# A minibinder against threonylcarbamoyl-AMP synthase

The target is threonylcarbamoyl-AMP synthase from Nevskiales.

Target sequence: MKPAKFDAPVVSSIHLRQAHKALRDGGLIAYPTEAVWGLGCDPLNRSAVMRLLELKRRPAEKGLIVIASHFEDIEPWLQPLNEKIEERAYRTWPGPFTWLWPATPAAPPWITGGSGKIAVRLTRQPVAQALCDAVGPVVSTSANLSGQAPAKTLTEVRLRFGRQIDAVVPGALGRSARPTVIRDLLSGRTVRA

Starting binder: MSARDELRERQDRGTAEALSIVVESFIRQAEQGPDHRRALYEIVSHAFGPALSDAEVERHVDELLALLERSAEEAAEALRELLARLIAERRARR

Modelled complex:
């Protein structure tokens, strides 16, 4: 058994259950990510996604990232491509890389923002991975209002979003100093460093 | 082995690591509180939703409680193995 003390984040089963219930009920959650706190919701629940976009004051056409723990959970939304192209993503995952992948018609349009592509990541952050293992894919966006720095602490999340967040999964941020990288899958180019 | 197969292996390793964190959190809470049965029931039931009958959940909880009385380390290992198996079964169904 691994020692519990070596910098591992602590995730309570009660908090995972509360987050699962909130997501199922169309609610919003907050949870730690690699560098900053994130907000999430059920990507298939249009009302929940619209609430999140309004909370963030984020234009729908910018789209949203979906995180998962297993490729099979997001695969129906992803256009099959040449194996060499798909391998670009596979080799970075699980990890801090988000790939813009051409979307199938099954991908929710409120996630793609009308671009025809869906931004997906197989997360390796332990809290987010445990959450996705329990609930499936989750919308992931930084916990900030437009133009403001993302929250770095739970206290900051609660002060900024308080009553509008239906569940919090507490834990430590990961050890990354930088946000995740976003790359376009077809071109391989970095869209956001 | 294909790049897709290699991804699957990394995903499995990541799931095991994430489960270790959940289990360690449970053991810490159990050491601090007296109501271990309800906590175990909620963990096992939550991981599966409707996949297990009440009788199956009770059986798993009874086994874990018996182990916990002997050794927290053995109970943690058993819980980790149970959760990993049950999560894998849930994912196979989508």
């Amino acid at each position: 058994m691994k020692p519990a003390k070596f910098d591992a984040p602590v995730v309570s089963s009660i908090h995972l259950r509360q987050a699962h219930k909130a997501l199922r009920d169309g609610g919003l959650i907050a949870y730690p990510t690699e560098a900053v706190w994130g907000l999430g919701c059920d990507p298939l629940n249009r009302s929940a996604v619209m609430r999140l976009l309004e909370l963030k004051r984020r234009p729908a056409e910018k789209g949203l990232i979906v995180i998962a723990s297993h490729f099979e959970d997001i695969e129906p939304w992803l256009q099959p491509l040449n194996e060499k192209i798909e391998e670009r993503a596979y080799r970075t995952w699980p990890g801090p890389f988000t790939w813009l992948w051409p979307a199938t018609p099954a991908a929710p349009p409120w996630i793609t923002g009308g671009s025809g592509k869906i931004a997906v990541r197989l997360t390796r952050q332990p809290v987010a991975q445990a959450l996705c293992d329990a609930v499936g894919p989750v919308v992931s966006t930084s916990a900030n209002l437009s133009g403001q720095a993302p929250a770095k602490t739970l206290t900051e999340v609660r002060l900024r979003f308080g009553r509008q967040i239906d569940a919090v999964v507490p834990g430590a941020l990961g050890r990354s100093a930088r946000p995740t990288v976003i790359r376009d899958l077809l071109s391989g180019r970095t869209v956001r460093a | 082995m294909s790049a897709r197969d290699e991804l699957r292996e990394r995903q499995d390793r990541g799931t095991a690591e994430a489960l270790s964190i959940v289990v360690e959190s449970f053991i810490r809470q159990a050491e601090q509180g007296p109501d271990h049965r309800r906590a175990l029931y909620e963990i096992v039931s939550h991981a599966f939703g409707p996949a297990l009958s009440d009788a199956e959940v009770e059986r798993h909880v009874d086994e874990l409680l018996a182990l916990l009385e002997r050794s927290a380390e053995e109970a943690a290992e058993a819980l980790r193995e149970l959760l990993a198996r049950l999560i894998a079964e849930r994912r196979a169904r989508r």

All structures here are computed, so every effect on binding is a prediction and not a measurement.

## The first helix and its neighbors

Trial 1 makes the mutations R4V and R91K in the starting binder, our initial reference, and the complex is predicted to be less stable. In the reference, binder Arg4 lies against target Phe71 and Tyr90 and forms salt bridges with Glu72 and Glu75. Binder Arg91, on the fourth helix, hydrogen-bonds to target His70 and pairs with Asp133. Valine cannot form salt bridges, and lysine offers fewer hydrogen-bond donors than arginine, but the variant has no reliable pose and neither mutation can be blamed alone.

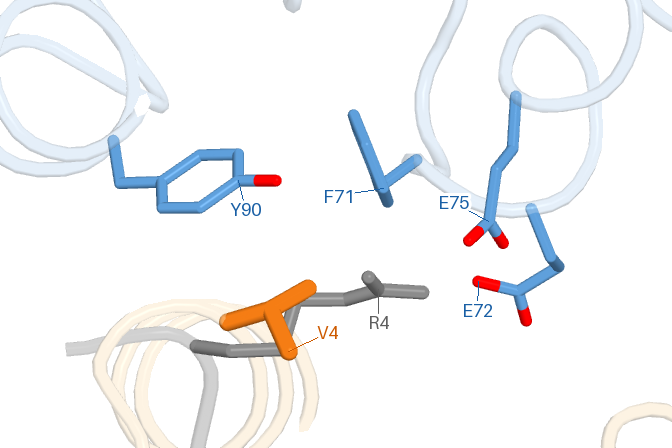
R4V beside target Phe71, Glu72, Glu75 and Tyr90, with the old side chain gray, the new one orange and target residues blue. Each close-up shows one of several predicted models, with close polar atoms joined by dashes; the discussion ignores those that don't recur across predictions.

Trial 2 combines R4F with Q11F, and modeling suggests that the binder loses affinity. Binder Gln11, on the first helix, rests on target His70 and hydrogen-bonds to the backbone of Phe71. A phenylalanine side chain cannot make that bond. This may explain the loss, although the variant cannot be placed with confidence and the ring at position 4 could also contribute.

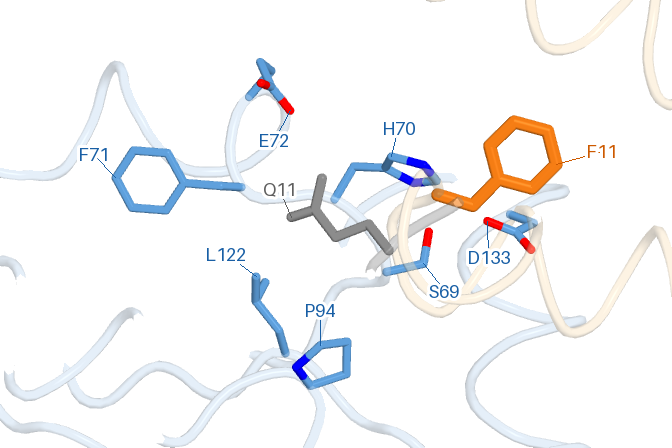
Q11F overlaid on the reference pose, near target His70, Phe71 and Glu72.

In trial 3, the Q11E and E24N variant, predicted binding is about as strong as in the reference. Binder Glu11 keeps the glutamine's contacts and adds target Leu122, but sits near the like charge of Glu72. Binder position 24 gives up only a glancing touch on target Pro3, while binder Val22 and Phe26 pick up target Val11 and Ser13, respectively. The added packing and the repulsion may cancel. The reference stays as it is.

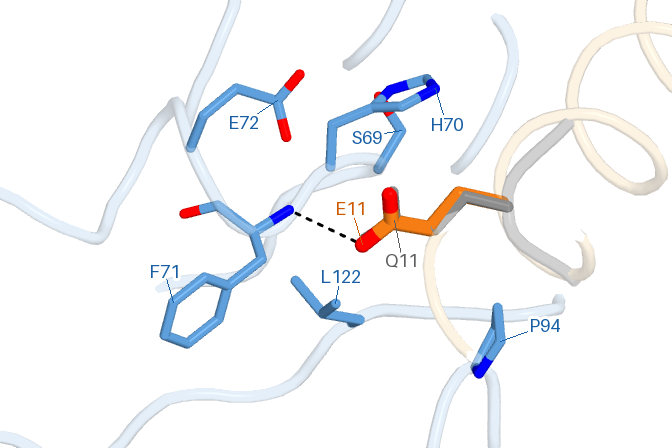
Q11E among target His70, Phe71, Glu72 and Leu122.

Trial 4 pairs Q11K with E73R, which appears to compromise binding in the model. Binder Glu73, on the fourth helix, has no lasting contact with the target, so suspicion falls on position 11, where lysine may fail to reproduce the bond to the target backbone. With no dependable pose, an indirect effect of the charge reversal at position 73 remains possible.

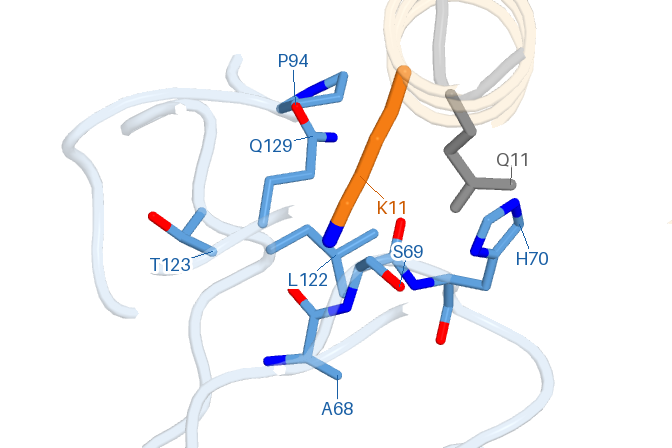
Q11K overlaid on the reference pose, near target Ser69, His70 and Leu122.

In trial 5, there is reason to expect that L7M makes binding neither stronger nor weaker. Binder Leu7 occupies a hydrophobic patch formed by target Phe71, Tyr90, Trp93 and Leu122. Methionine touches the same residues, and binder Ala3 gains a contact with target Arg91. The patch seems to accept either of these similarly sized nonpolar side chains. Leucine is kept.

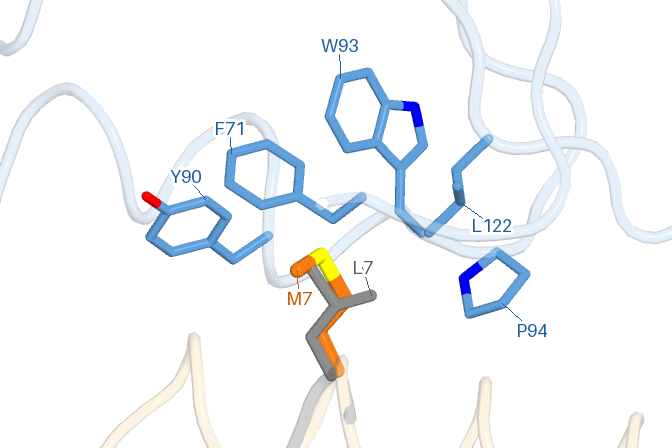
L7M against target Phe71, Tyr90, Trp93 and Leu122.

Following Q11L and T15H in trial 6, the modeled complex is less stable. Binder Thr15, a helical turn beyond Gln11, hydrogen-bonds to target Asp133 in the reference. Leucine removes the polar group at position 11, and histidine puts a larger ring in place of the hydroxyl at 15. Either could disturb the hydrogen bonding here, but no trustworthy pose emerges to tell them apart.

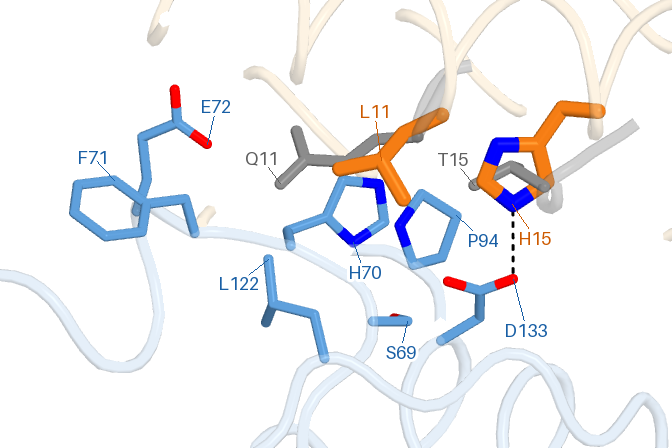
Q11L and T15H near target His70, Phe71 and Asp133.

Trial 7 introduces R10F, and modeling suggests a loss of affinity. Binder Arg10 hydrogen-bonds to the backbone of target Tyr90 and Trp93 and leans on Pro94. The variant's placement is uncertain, but this lone mutation suggests that the site needs a long hydrogen-bond donor, a role phenylalanine cannot fill.

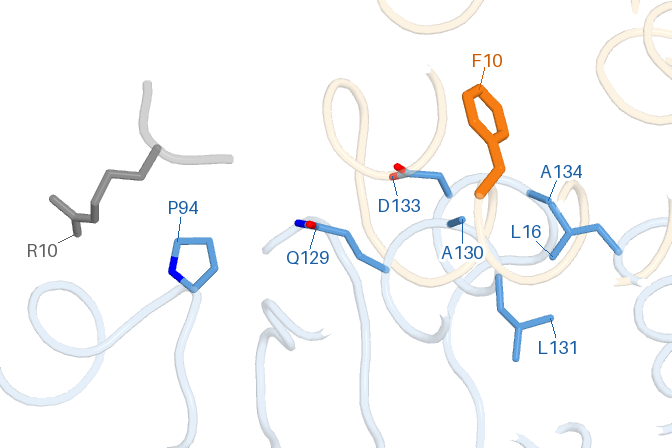
R10F overlaid on the reference pose, with target Pro94, Gln129, Ala130 and Asp133.

In trial 8, the I21V and R91K variant, computed binding is about as strong as in the reference. The shorter binder Val21 no longer reaches target Val11, and binder Lys91 lets go of target His70 and Asp133. The pose shifts, however: binder Gln11 gains a hydrogen bond to target Glu72, and binder His46 meets target Pro9. These gains may offset the losses. Neither mutation is carried forward.

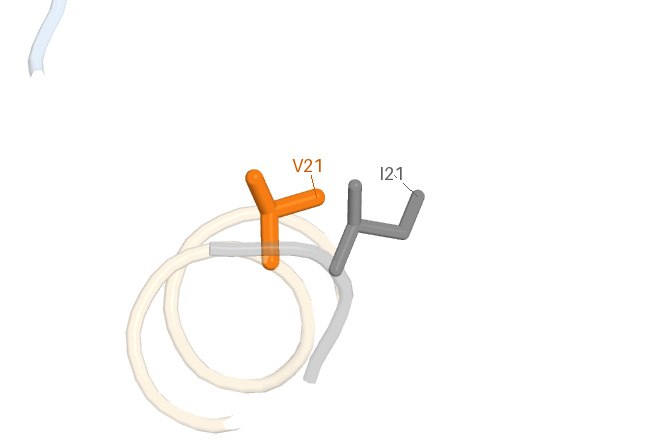
I21V, with the old binder overlaid on the new pose and no target residue close enough to draw.

## Facing target Tyr90 and Asp133

Trial 9 makes R4L, which appears to boost predicted binding greatly. Binder Leu4 still lies against target Phe71 and Tyr90, though the salt bridges are gone. The binder shifts, so that its Gln11 hydrogen-bonds to target Glu72, its Ala18 meets Pro126 and its Val22 meets Val11. Leucine plausibly suits the aromatic surface and lets the whole helix settle better. Nonpolar character alone may not be enough, since valine and phenylalanine appear here in poorer variants, albeit with other mutations. The R4L design becomes the reference.

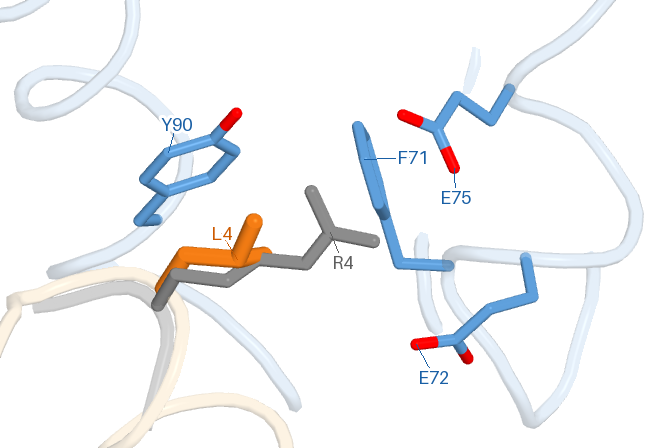
R4L beside target Phe71, Glu72, Glu75 and Tyr90.

Trial 10 adds A3L and T15N, and there is reason to expect much weaker binding. In the reference, binder Ala3 fits against target Glu87 and Tyr90, while binder Thr15 both touches and hydrogen-bonds to target Asp133. The variant has no well-defined pose, and this trial alone cannot divide the blame.

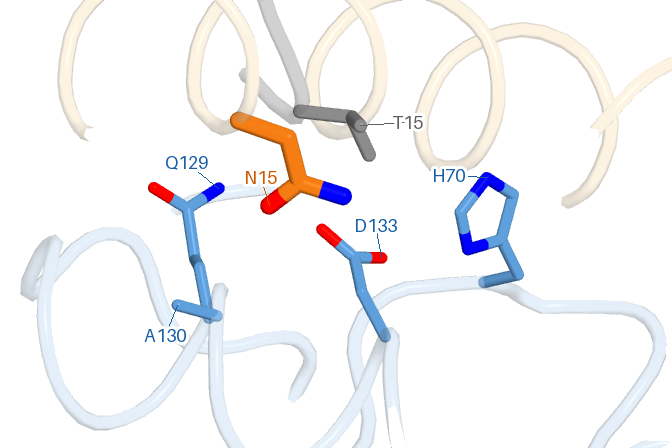
T15N overlaid on the reference pose, near target His70, Gln129, Ala130 and Asp133.

Following T15N alone in trial 11, the complex is predicted to be far less stable. Asparagine can also donate hydrogen bonds, but it differs from threonine in reach and shape. In this setting it may fail to preserve the fit against target Asp133, though the modeled arrangement is too uncertain to show this.

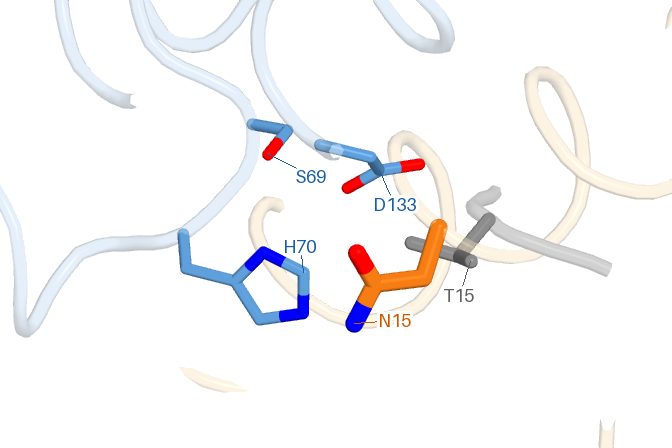
T15N overlaid on the reference pose, near target Ser69, His70 and Asp133.

Trial 12 combines A3L with L7M, and modeling suggests a large loss of affinity. Both binder positions touch target Tyr90 in the reference, and their new contacts cannot be assigned. Because L7M is neutral in the starting design, the added bulk at position 3 is the likelier cause.

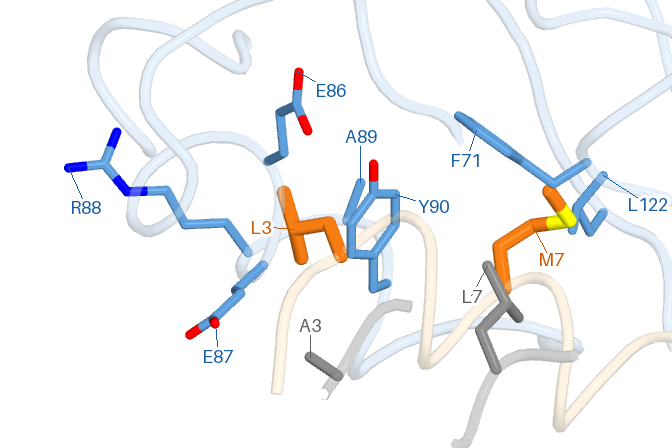
L7M and A3L overlaid on the reference pose, near target Phe71, Glu87, Tyr90 and Leu122.

## The ends of the first helix, and the second helix

In trial 13, the S25E and E42D variant, predicted binding is far weaker than in the reference. Binder Ser25 sits against target Val11 and hydrogen-bonds to its backbone, whereas binder Glu42, on the second helix, only grazes target Ile14. A long, charged glutamate may not fit where serine approaches the backbone so closely. Neither mutation is tested alone, however, and the variant has no convincing pose.

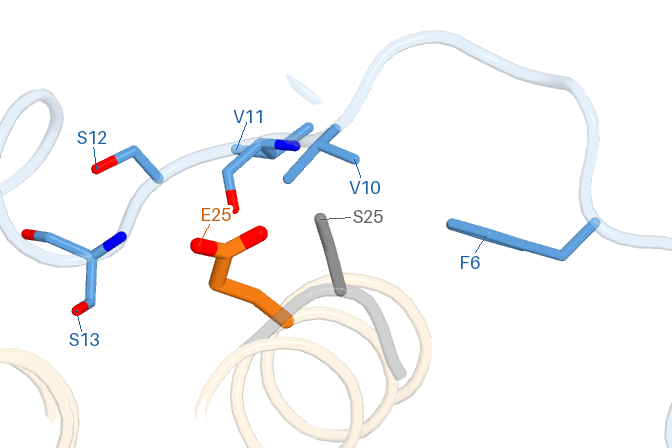
S25E overlaid on the reference pose, near target Val10, Val11, Ser12 and Ser13.

Trial 14 tests A3L alone, which appears to compromise modeled binding severely. Although the variant cannot be positioned reliably, the simplest reading is that binder Ala3 lies too close to target Glu87 and Tyr90 to leave room for leucine. This mutation could by itself account for the loss in trial 12.

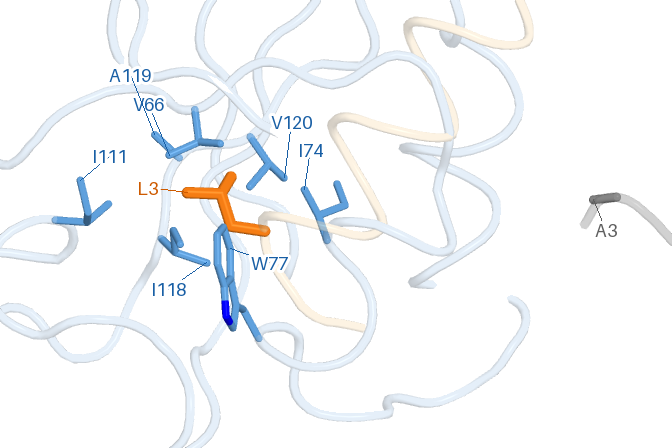
A3L overlaid on the reference pose, with target Val66, Ile74, Trp77 and Val120.

In trial 15, S45T is expected to make binding much weaker. Binder Ser45, on the second helix, has no persistent target contact, and the variant yields no clear pose, so the contacts do not explain the result.

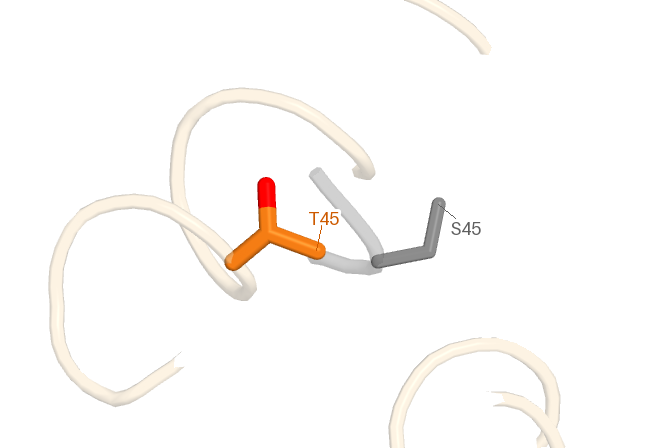
S45T overlaid on the reference pose, with no target residue close enough to draw.

Following T15N and F26D in trial 16, the complex is predicted to be far more stable. Binder Phe26 lies across target Val11, Ser12, Ser13 and Leu16, whereas Asp26 concentrates on Ser13, hydrogen-bonding to both its side chain and its backbone. That serine begins a target helix, where free backbone NH groups generally welcome a carboxylate. Binder Asn15 still touches target Asp133, but its hydrogen bonds go to His70 and the backbone of Ser69. Binder Ala18 gains packing on target Ala130, and binder Val22 on target Ser12 and Ser13, while binder Ser25, Gln29 and Ile43 give up contacts nearby.

T15N alone is strongly unfavorable in trial 11, so adding F26D reverses the outcome. F26D is never tested alone, which leaves open whether Asn15 now helps or is merely tolerated. Both mutations join R4L in the new reference.

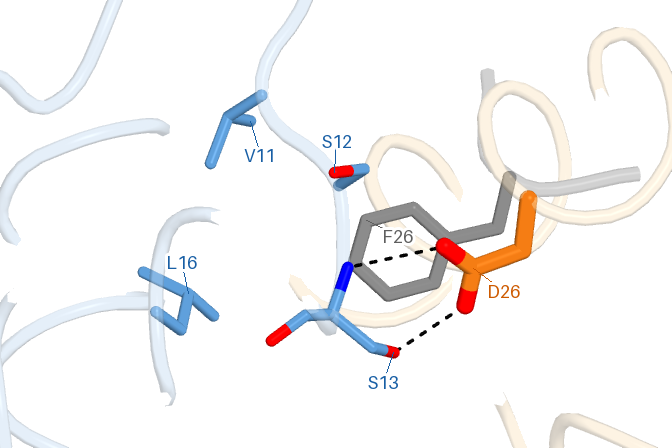
F26D beside target Val11, Ser12, Ser13 and Leu16.

Trial 17 combines L4R with H46D, and modeling suggests that the binder retains its affinity. Binder Arg4 keeps the packing on target Phe71 and Tyr90 and regains the salt bridge to Glu75. Binder Asp46 touches target Arg17 as histidine does, and adds a salt bridge to it. Exposed ion pairs often yield little because water already solvates the charges well. Alternatively, a gain at position 46 may hide a loss at position 4. The reference is unchanged.

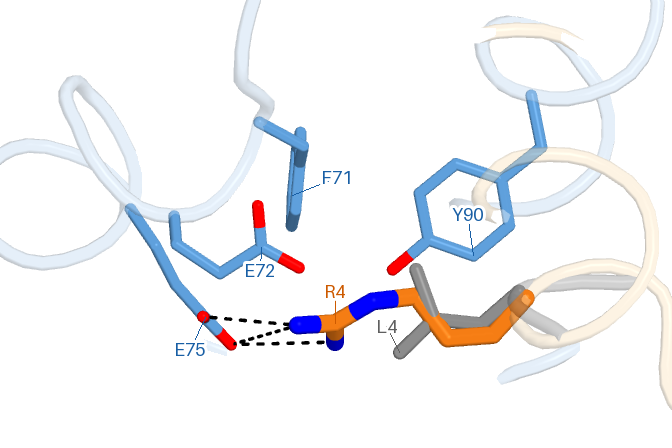
L4R beside target Phe71, Glu72, Glu75 and Tyr90.

## The interface as a whole

The best design is that of trial 16. It carries R4L, T15N and F26D and is predicted to bind far better than the starting binder.

Final binder: MSALDELRERQDRGNAEALSIVVESDIRQAEQGPDHRRALYEIVSHAFGPALSDAEVERHVDELLALLERSAEEAAEALRELLARLIAERRARR

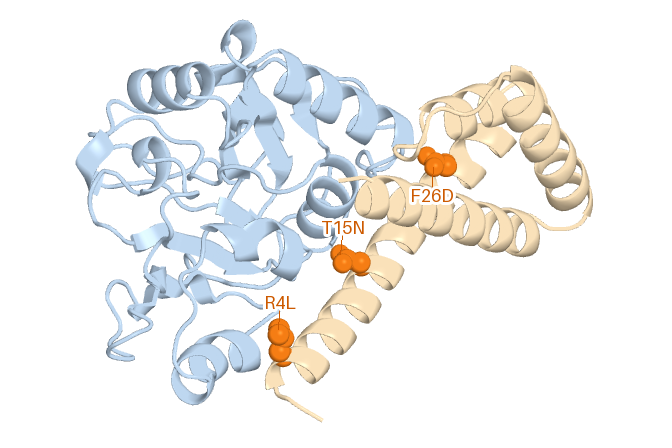
The final complex, with the target pale blue, the binder pale orange and the side chains that differ from the start as orange spheres.

The predictions favor a binder whose first helix carries most of the interface. Around target Phe71, Tyr90 and Trp93, they favor a small alanine at binder position 3, leucine at 4, and leucine or perhaps methionine at 7. The middle of the helix calls for polar side chains that reach the target backbone: arginine at 10 and glutamine at 11, where glutamate also seems tolerated. Position 15 needs a compact hydrogen-bonding residue, with asparagine favored only alongside Asp26.

Toward the target's N-terminal segment, the preferred design packs with Val22, bonds to the backbone with a small Ser25, and sets Asp26 against target Ser13. Binder His46 and Phe48 add packing on target Arg17, and binder Arg8, Arg28, Arg91 and Arg94 pair with target acids, though none of these supporting contacts is tested in isolation.

The predictions argue against bulk at position 3, an aromatic ring at 10 and, for unexplained reasons, threonine at 45. Paired mutations also cast doubt on nonpolar or positive residues at 11 and glutamate at 25. Extra salt bridges bring no dependable gain, and the modeled interface seems to owe more to close nonpolar fit and hydrogen bonds to the target backbone.